The starting design was a 113-residue nanobody set against a bacterial PqqD family protein. Residues are numbered sequentially along each chain, not by an antibody convention.

Target sequence: MFRKKENEKALSRREIIDQWLELFPFRQMDYESGDDDRITVLVPHPENWLTRKLLPKPKHPAQKIRLDEIGSFVWRHFDGKHSINTICEKLDEKFGKRVESSRERTVIFAQQLYKNSYIKVFSKKNSDQSTAEDPAGDL

Starting nanobody sequence: QVQLQESGGGLVQAGGSLRLSCAASGNTFSVPIMGWYRQAPGKEREFVAAILAEWATNYADSVKGRFTISRDNAKNTVYLQMNSLKPEDTAVYYCASIFGDYWGQGTQVTVSS

The two are predicted to dock like this:
């Protein structure tokens, strides 16, 4: 459990990265694969838009979030079977210099998706006994 | 509560460049997807660009290849680099959270021919 306990001090930047590297992210959103192997994540409108009938409903092309080549590769590995550290090893192997500092960058990417509920994160691979984590701290 | 403040607008000749900034303050982690919209006189507000993270950006077709959205998490700031500007890009540009819960006051961009 990564939640900050009462009376514990805040995690440092390095501690946050190290904890996230051992997590197993799992996709929570539908997505499309394009002809160029790029992933587009399909984002439903929040339910609060439906309850706010008195406000104009804005047009949001961002119901689809396009991932570039690197993001698409990472998203494909957010399958609950790979730790973030393992994904970073695969990134380093495939992309080399294009993904320098892969661990920090991948953790930041995962945190952003987690904040949007696009992924859940687990402390153990592919276990139905695992409880989804709610990690403390942000980069 | 999140407060958004745009800067960087102004007058520029066609073919020129501008960089818009959007500084966010308050509980910025409650709005992880940020973006830019624009509104020209007499027209509806339209989507320009959005960013979730380094590898996850969206653009309107009219600005693809000319505009680049980026963010600096350490500064809680989102940027819109606008290159090869056209008179049709003339508008008030708004920084916003995606789904519209938080908006800046807007910054004017005017592109002269």
């Amino acid at each position: 459990m990564f939640r900050k306990k009462e009376n514990e001090k805040a995690l440092s930047r390095r501690e946050i990265i190290d904890q996230w590297l051992e997590l197993f992210p799992f996709r929570q959103m539908d997505y499309e694969s394009g002809d160029d192997d790029r992933i587009t994540v399909l984002v439903p409108h929040p339910e609060n838009w439906l309850t706010r009938k008195l406000l104009p409903k804005p047009k949001h092309p961002a119901q689809k979030i396009r991932l570039d080549e690197i993001g698409s590769f990472v998203w494909r590995h957010f399958d609950g079977k790979h730790s973030i550290n393992t994904i970073c090893e695969k990134l380093d192997e495939k992309f080399g210099k294009r993904v320098e500092s892969s661990r920090e960058r991948t953790v930041i990417f995962a945190q952003q998706l987690y904040k949007n509920s696009y992924i859940k994160v687990f402390s153990k691979k592919n276990s139905d006994q695992s409880t989804a984590e709610d990690p403390a701290g942000d980069l | 509560q999140v407060q958004l403040q745009e800067s960087g607008g102004g007058l520029v000749q066609a073919g020129g460049s501008l960089r818009l900034s959007c500084a966010a303050s308050g509980n910025t982690f409650s709005v992880p997807i940020m973006g830019w919209y624009r509104q020209a006189p007499g027209k509806e507000r339209e989507f320009v660009a959005a960013i979730l993270a380094e590898w996850a950006t969206n653009y309107a077709d009219s600005v693809k290849g000319r505009f680049t959205i980026s963010r600096d998490n350490a500064k809680n700031t989102v940027y819109l680099q606008m290159n090869s500007l056209k008179p049709e890009d003339t508008a008030v540009y708004y920084c916003a959270s995606i789904f519209g819960d938080y908006w800046g006051q807007g910054t004017q961009v005017t592109v002269s021919s």

The nanobody's CDR2 lay across the target's helices and an adjoining strand. Its Trp55 packed against target Asp68, Ile70, Gly71, Arg105, Thr106 and Phe109 and formed a backbone hydrogen bond with Asp68, while binder Leu52 touched target Gln112, Leu113 and Tyr118. Binder Thr57 and Asn58 hydrogen-bonded to the strand's backbone. CDR1 rested near target Lys115 and Asn116, and CDR3 reached the region around target Pro46. All structures and outcomes described here were computed, not measured. Each variant was built on, and compared with, the best design so far, termed the reference.

The first substitution, F99N in CDR3, was predicted to be beneficial, and the variant became the reference. Phe99 had packed against target His45, Pro46 and Trp49, whereas the smaller, polar Asn99 held no consistent contact. The salt bridge between binder Asp101 and target Arg52 also disappeared, while framework Asn73 gained a hydrogen bond to target Gln112. The local contacts do not explain the gain, although the nanobody may have settled more favorably elsewhere.

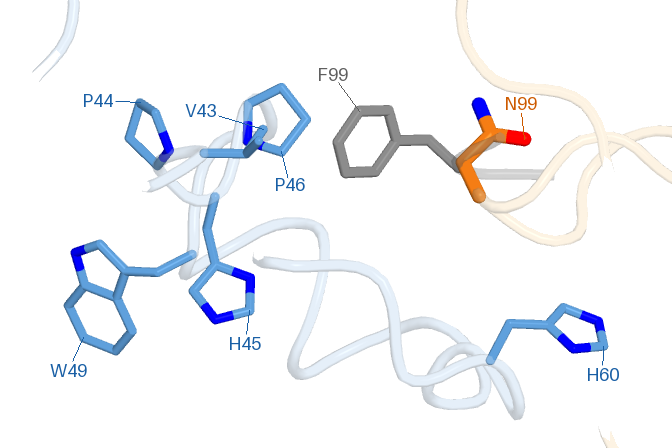
F99N beside target His45, Pro46 and Trp49, with the old side chain in gray, the new one in orange and target residues in blue. The close-ups each come from a single predicted structure, whose polar contacts are dashed; the text counts only contacts that most of the models share.

E54D in CDR2 was predicted to be neutral, so the reference was retained. Glu54 had formed a salt bridge with target Arg105. Aspartate, one methylene shorter, lost it and only grazed target Asp68, while binder Pro32 gained contact with target Tyr118. The salt bridge therefore appeared dispensable in this setting.

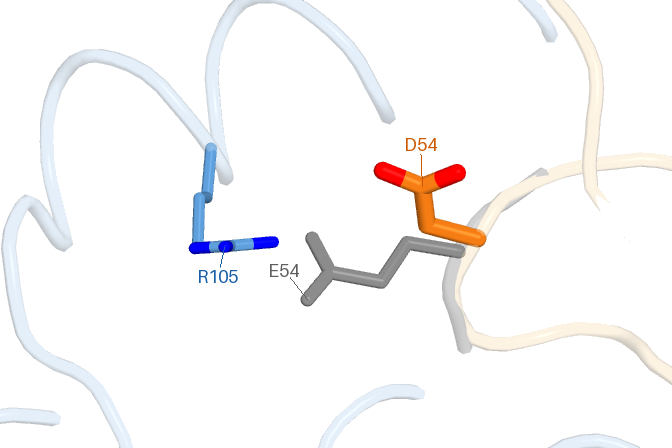
E54D and target Arg105.

With W55E, the modelled interface deteriorated sharply. The tryptophan had covered a largely nonpolar patch including target Ile70, Gly71, Val74 and Phe109, and the variant could not be placed with confidence. Glutamate probably lacked the surface to fill this site, and would have brought a negative charge close to both hydrophobic side chains and target Asp68.

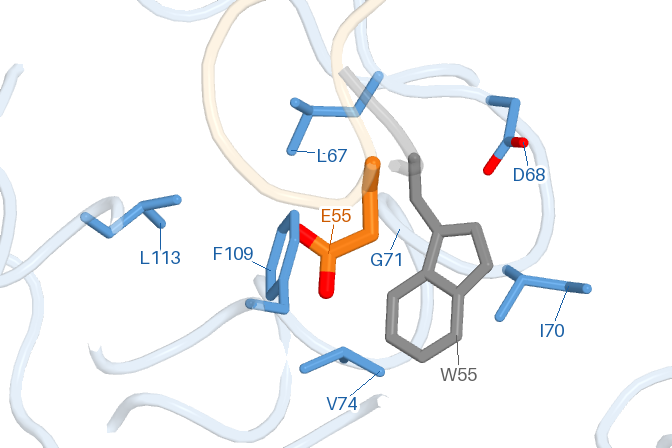
W55E laid onto the earlier design's pose, with target Asp68, Ile70, Gly71, Val74 and Phe109.

N58F, also in CDR2, produced a predicted loss. Asn58 had hydrogen-bonded to the backbone of target Lys64 and Arg66 while packing on Ile65. Phenylalanine lay against target Gln63, Lys64 and Ile65 but could not supply those bonds. The pose shifted, and binder Ile33 met target Tyr118. This stretch of exposed backbone seemed better served by a polar partner than by an aromatic ring.

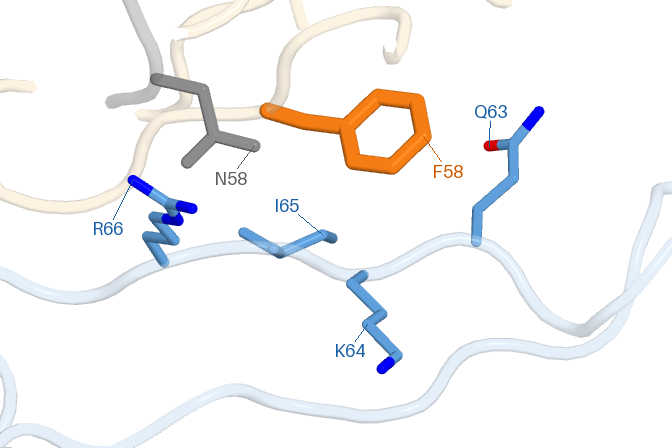
N58F along target Gln63, Lys64, Ile65 and Arg66.

The modelled interface improved with P32D in CDR1, which was carried forward alongside F99N. Pro32 had packed on target Asn116, and Asp32 made no stable contact of its own. Its neighbor Val31, however, now packed on target Lys115 and formed a backbone hydrogen bond with Asn116, although binder Asn58 lost its bond to the backbone of target Arg66. Removing proline's constraint may have let the loop fit the helix more closely.

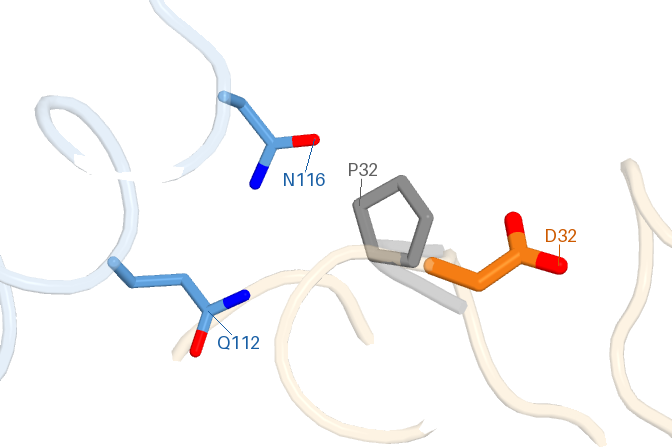
P32D near target Gln112 and Asn116.

L52N in CDR2 was predicted to be strongly deleterious. In the reference, Leu52 sat among target Ile65, Gln112 and Tyr118, between strand and helix. With asparagine, no reliable pose emerged. Because the two side chains are similar in size, the likely difficulty was placing a polar amide in mostly hydrophobic surroundings.

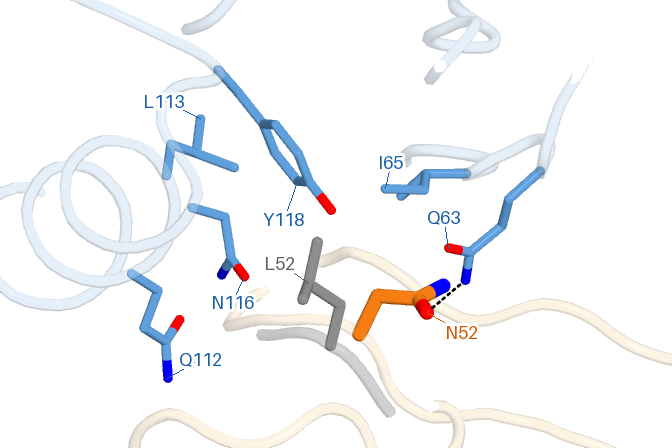
L52N among target Ile65, Gln112, Leu113 and Tyr118.

L52V gave a more moderate predicted loss. Valine kept the contact with target Ile65 but exchanged Gln112 and Tyr118 for Phe109 and Leu113 as the pose shifted. New interactions appeared, including a salt bridge between binder Asp32 and target Lys115, but binder Val31, Ile33 and Ala53 each lost one. Hydrophobicity alone was apparently insufficient, and the shorter side chain may have drawn the nanobody out of position.

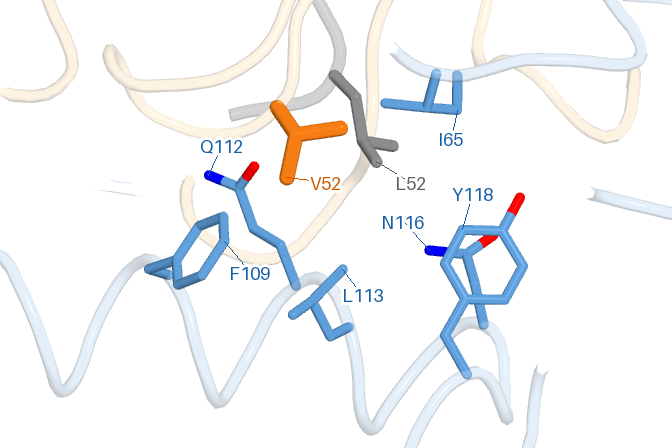
L52V with target Ile65, Phe109, Gln112, Leu113 and Tyr118.

Combining S30M, L52F, W55L and N99L caused a large predicted loss. The nanobody adopted a different pose, in which Leu55 only brushed target Asn116 and Tyr118. Binder Leu99, replacing an asparagine that had bonded to target Gln63, took over much of the tryptophan's former patch. Phe52 added target Leu113 and Asn116 to the leucine's contacts, while Met30 lost the backbone bond that Ser30 had made with target Gln112. Removing the tryptophan plausibly drove the rearrangement, but the four effects could not be separated.

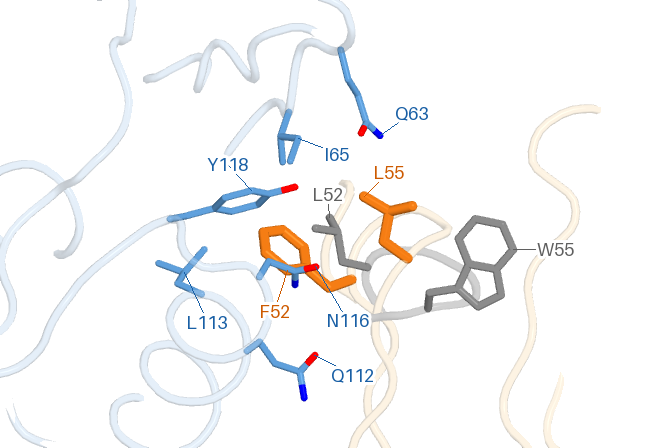
W55L and L52F near target Ile65, Gln112, Asn116 and Tyr118, with the old binder laid onto the new pose.

A56L in CDR2 made the modelled interface deteriorate markedly. Ala56 had lightly touched target Ile65, Arg66 and Leu67. Leucine packed against Ile65, Leu67 and Tyr118, and binder Leu52 gained contact with target Asn116, but the pose shifted. The added packing did not help, suggesting that there was little room for bulk beside the strand.

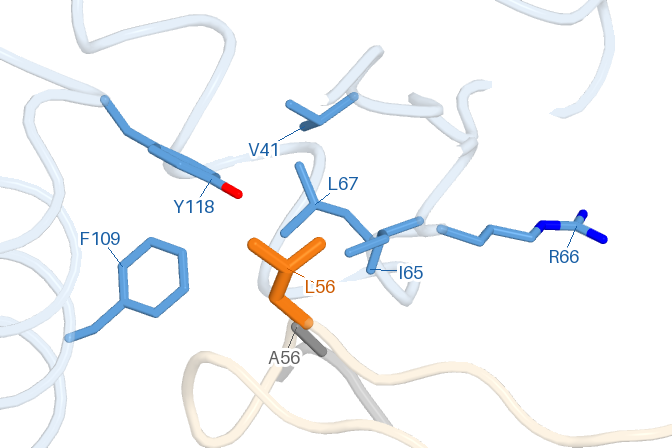
A56L beside target Ile65, Arg66, Leu67 and Tyr118.

The variant carrying V31N, L52I, A53V and A56L was also predicted to be highly deleterious. Asn31 preserved the backbone bond to target Asn116 but not the packing on Lys115, and Ile52 lost target Gln112. Val53 kept alanine's contacts with target Phe109 and Gln112, while Leu56 again pressed on Ile65 and Leu67. Binder Ile33 and Trp55 lost target Ile65 and Val74, respectively. A56L had been costly alone and may have contributed, though its share was unresolved.

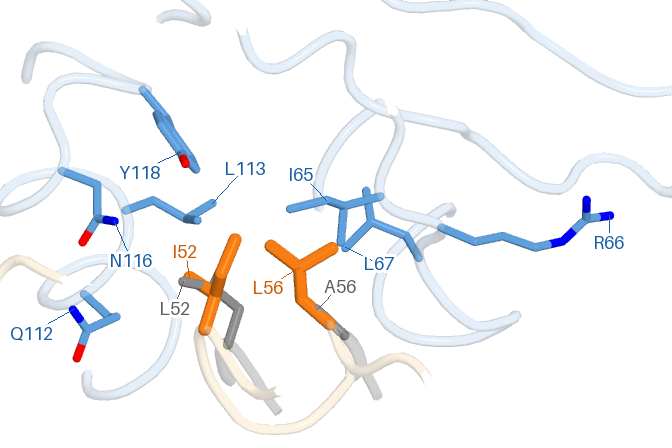
L52I and A56L with target Ile65, Leu67, Gln112 and Tyr118.

A large predicted loss followed S30W, V31H, L52S and D101R. Trp30 had no lasting contact, and His31 kept target Lys115 but traded the bond to Asn116 for one to Asp138. Ser52 retained only target Ile65, while Arg101, like the aspartate before it, scarcely reached target Arg52. The pose shifted, and binder Asn73 lost its bond to target Gln112. Reduced packing at binder position 52 was one plausible cause.

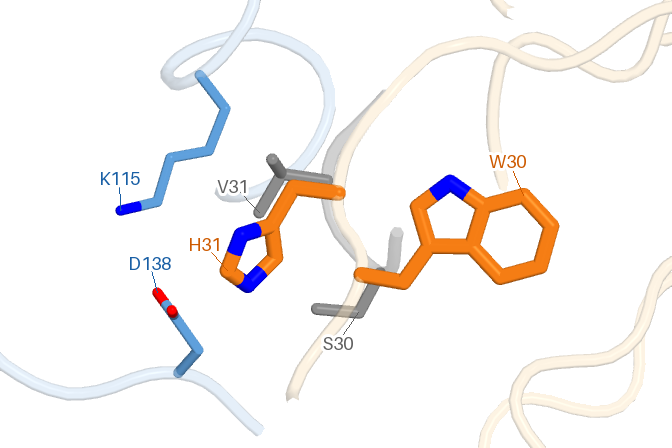
V31H and S30W near target Lys115 and Asp138, with the old binder laid onto the new pose.

Together, S30N, V31L, N99I and G100D yielded a predicted gain and defined a new reference. The backbone of Leu31 bonded to both target Gln112 and Asn116, while Asn30 gave up serine's bond to Gln112. The previously introduced Asp32 now packed on target Asn116 and Tyr118 and hydrogen-bonded to the latter, although binder Leu52 lost its packing on Gln112. In CDR3, Ile99 replaced a hydrogen bond to target Gln63 with packing on Pro46 and Gln63, and Asp100 had no regular partner. Both loops may have been better seated, but no single substitution could be credited.

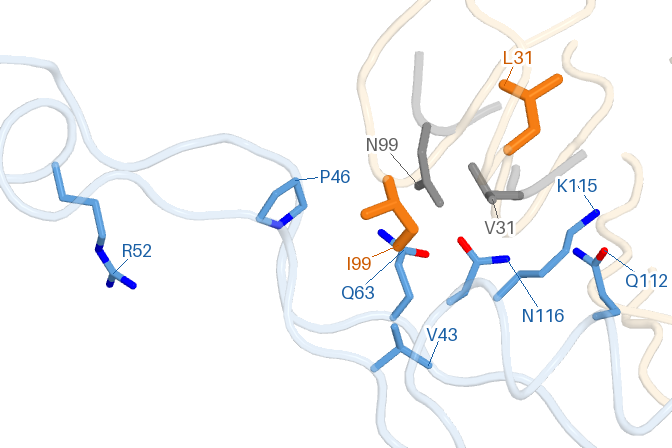
N99I and V31L with target Pro46, Gln63, Gln112 and Asn116.

The modelled interface deteriorated severely with A50K, L52K, N58S and I99L, and the variant's placement was uncertain. Ala50 had made no stable contact, but Leu52 had packed on target Ile65, Leu113 and Tyr118, Asn58 had engaged Ile65 and Arg66, and Ile99 had touched Pro46 and Gln63. A charged lysine in the hydrophobic site of Leu52 was a likely liability, though it was not tested alone.

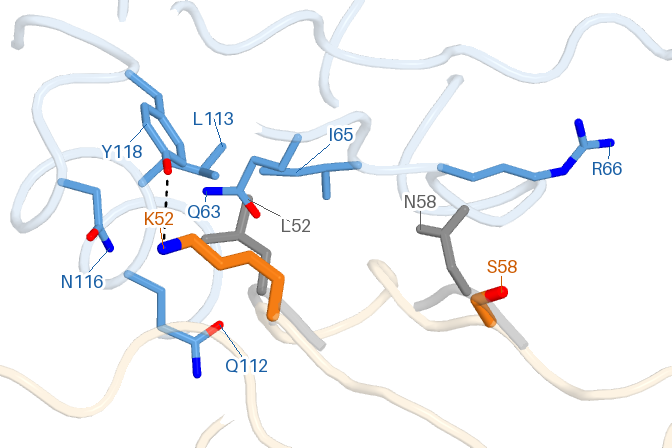
L52K and N58S with target Ile65, Arg66, Leu113 and Tyr118.

N30S, D32K, E54D and I99V were jointly predicted to be very deleterious. Lys32 lost aspartate's packing and hydrogen bond with target Tyr118 and barely reached Asn116. Asp54 lost the salt bridge to target Arg105, Val99 kept only Pro46, and Ser30 remained peripheral. The pose shifted, with binder Leu31 gaining target Lys115. Since E54D had been neutral in an earlier background, suspicion fell more on the others, including the charge reversal at binder position 32.

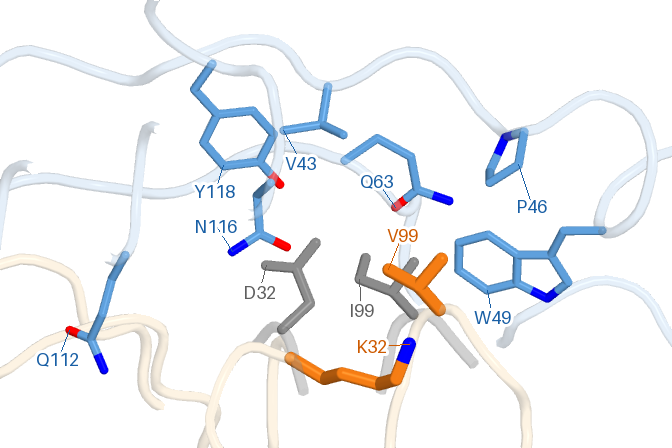
I99V and D32K with target Pro46, Gln63, Asn116 and Tyr118.

L52I on its own brought a large predicted loss. Leu52 had packed on target Ile65, Leu113 and Tyr118 and made a backbone hydrogen bond with Gln112, whereas isoleucine kept only Ile65. The pose shifted, and despite new contacts from binder Phe47, Ala53 and Asn58, CDR1 lost its hydrogen bonds to target Asn116 and Tyr118. As the two residues are isomers, shape was the probable cause, with branching nearer the backbone fitting poorly, as it may have done with valine.

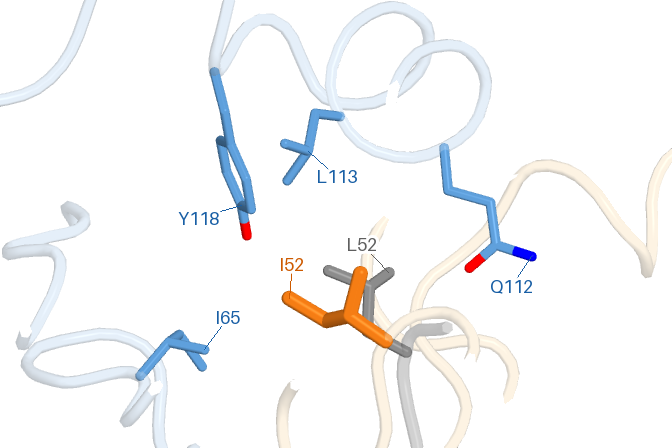
L52I among target Ile65, Gln112, Leu113 and Tyr118.

The best design overall thus carried S30N, V31L, P32D, F99I and G100D relative to the start. Its modelled interface was greatly improved and confidently predicted.

Final nanobody sequence: QVQLQESGGGLVQAGGSLRLSCAASGNTFNLDIMGWYRQAPGKEREFVAAILAEWATNYADSVKGRFTISRDNAKNTVYLQMNSLKPEDTAVYYCASIIDDYWGQGTQVTVSS

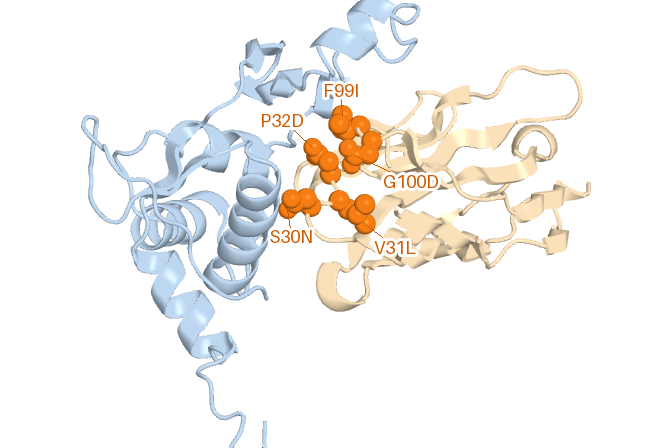
The final complex, with the target in pale blue, the binder in pale orange and side chains that differ from the start as orange spheres.

The predictions favored a binder anchored by two hydrophobic CDR2 residues. Position 55 was best served by tryptophan, covering the target patch around Ile70, Val74 and Phe109. Position 52 called specifically for leucine against target Ile65, Leu113 and Tyr118. Around these anchors, the models preferred a small alanine at binder position 56 and a hydrogen-bonding asparagine at 58, facing the target strand, while the salt bridge from Glu54 appeared optional. They also favored a CDR1 with aspartate rather than proline at 32 and a backbone able to bond to target Gln112 and Asn116. Isoleucine at binder position 99 suited target Pro46 and Gln63, although its benefit was seen only in combination. The changes to avoid were loss of the tryptophan, polar or β-branched residues at 52, and added bulk at 56 or 58, even where they created new contacts.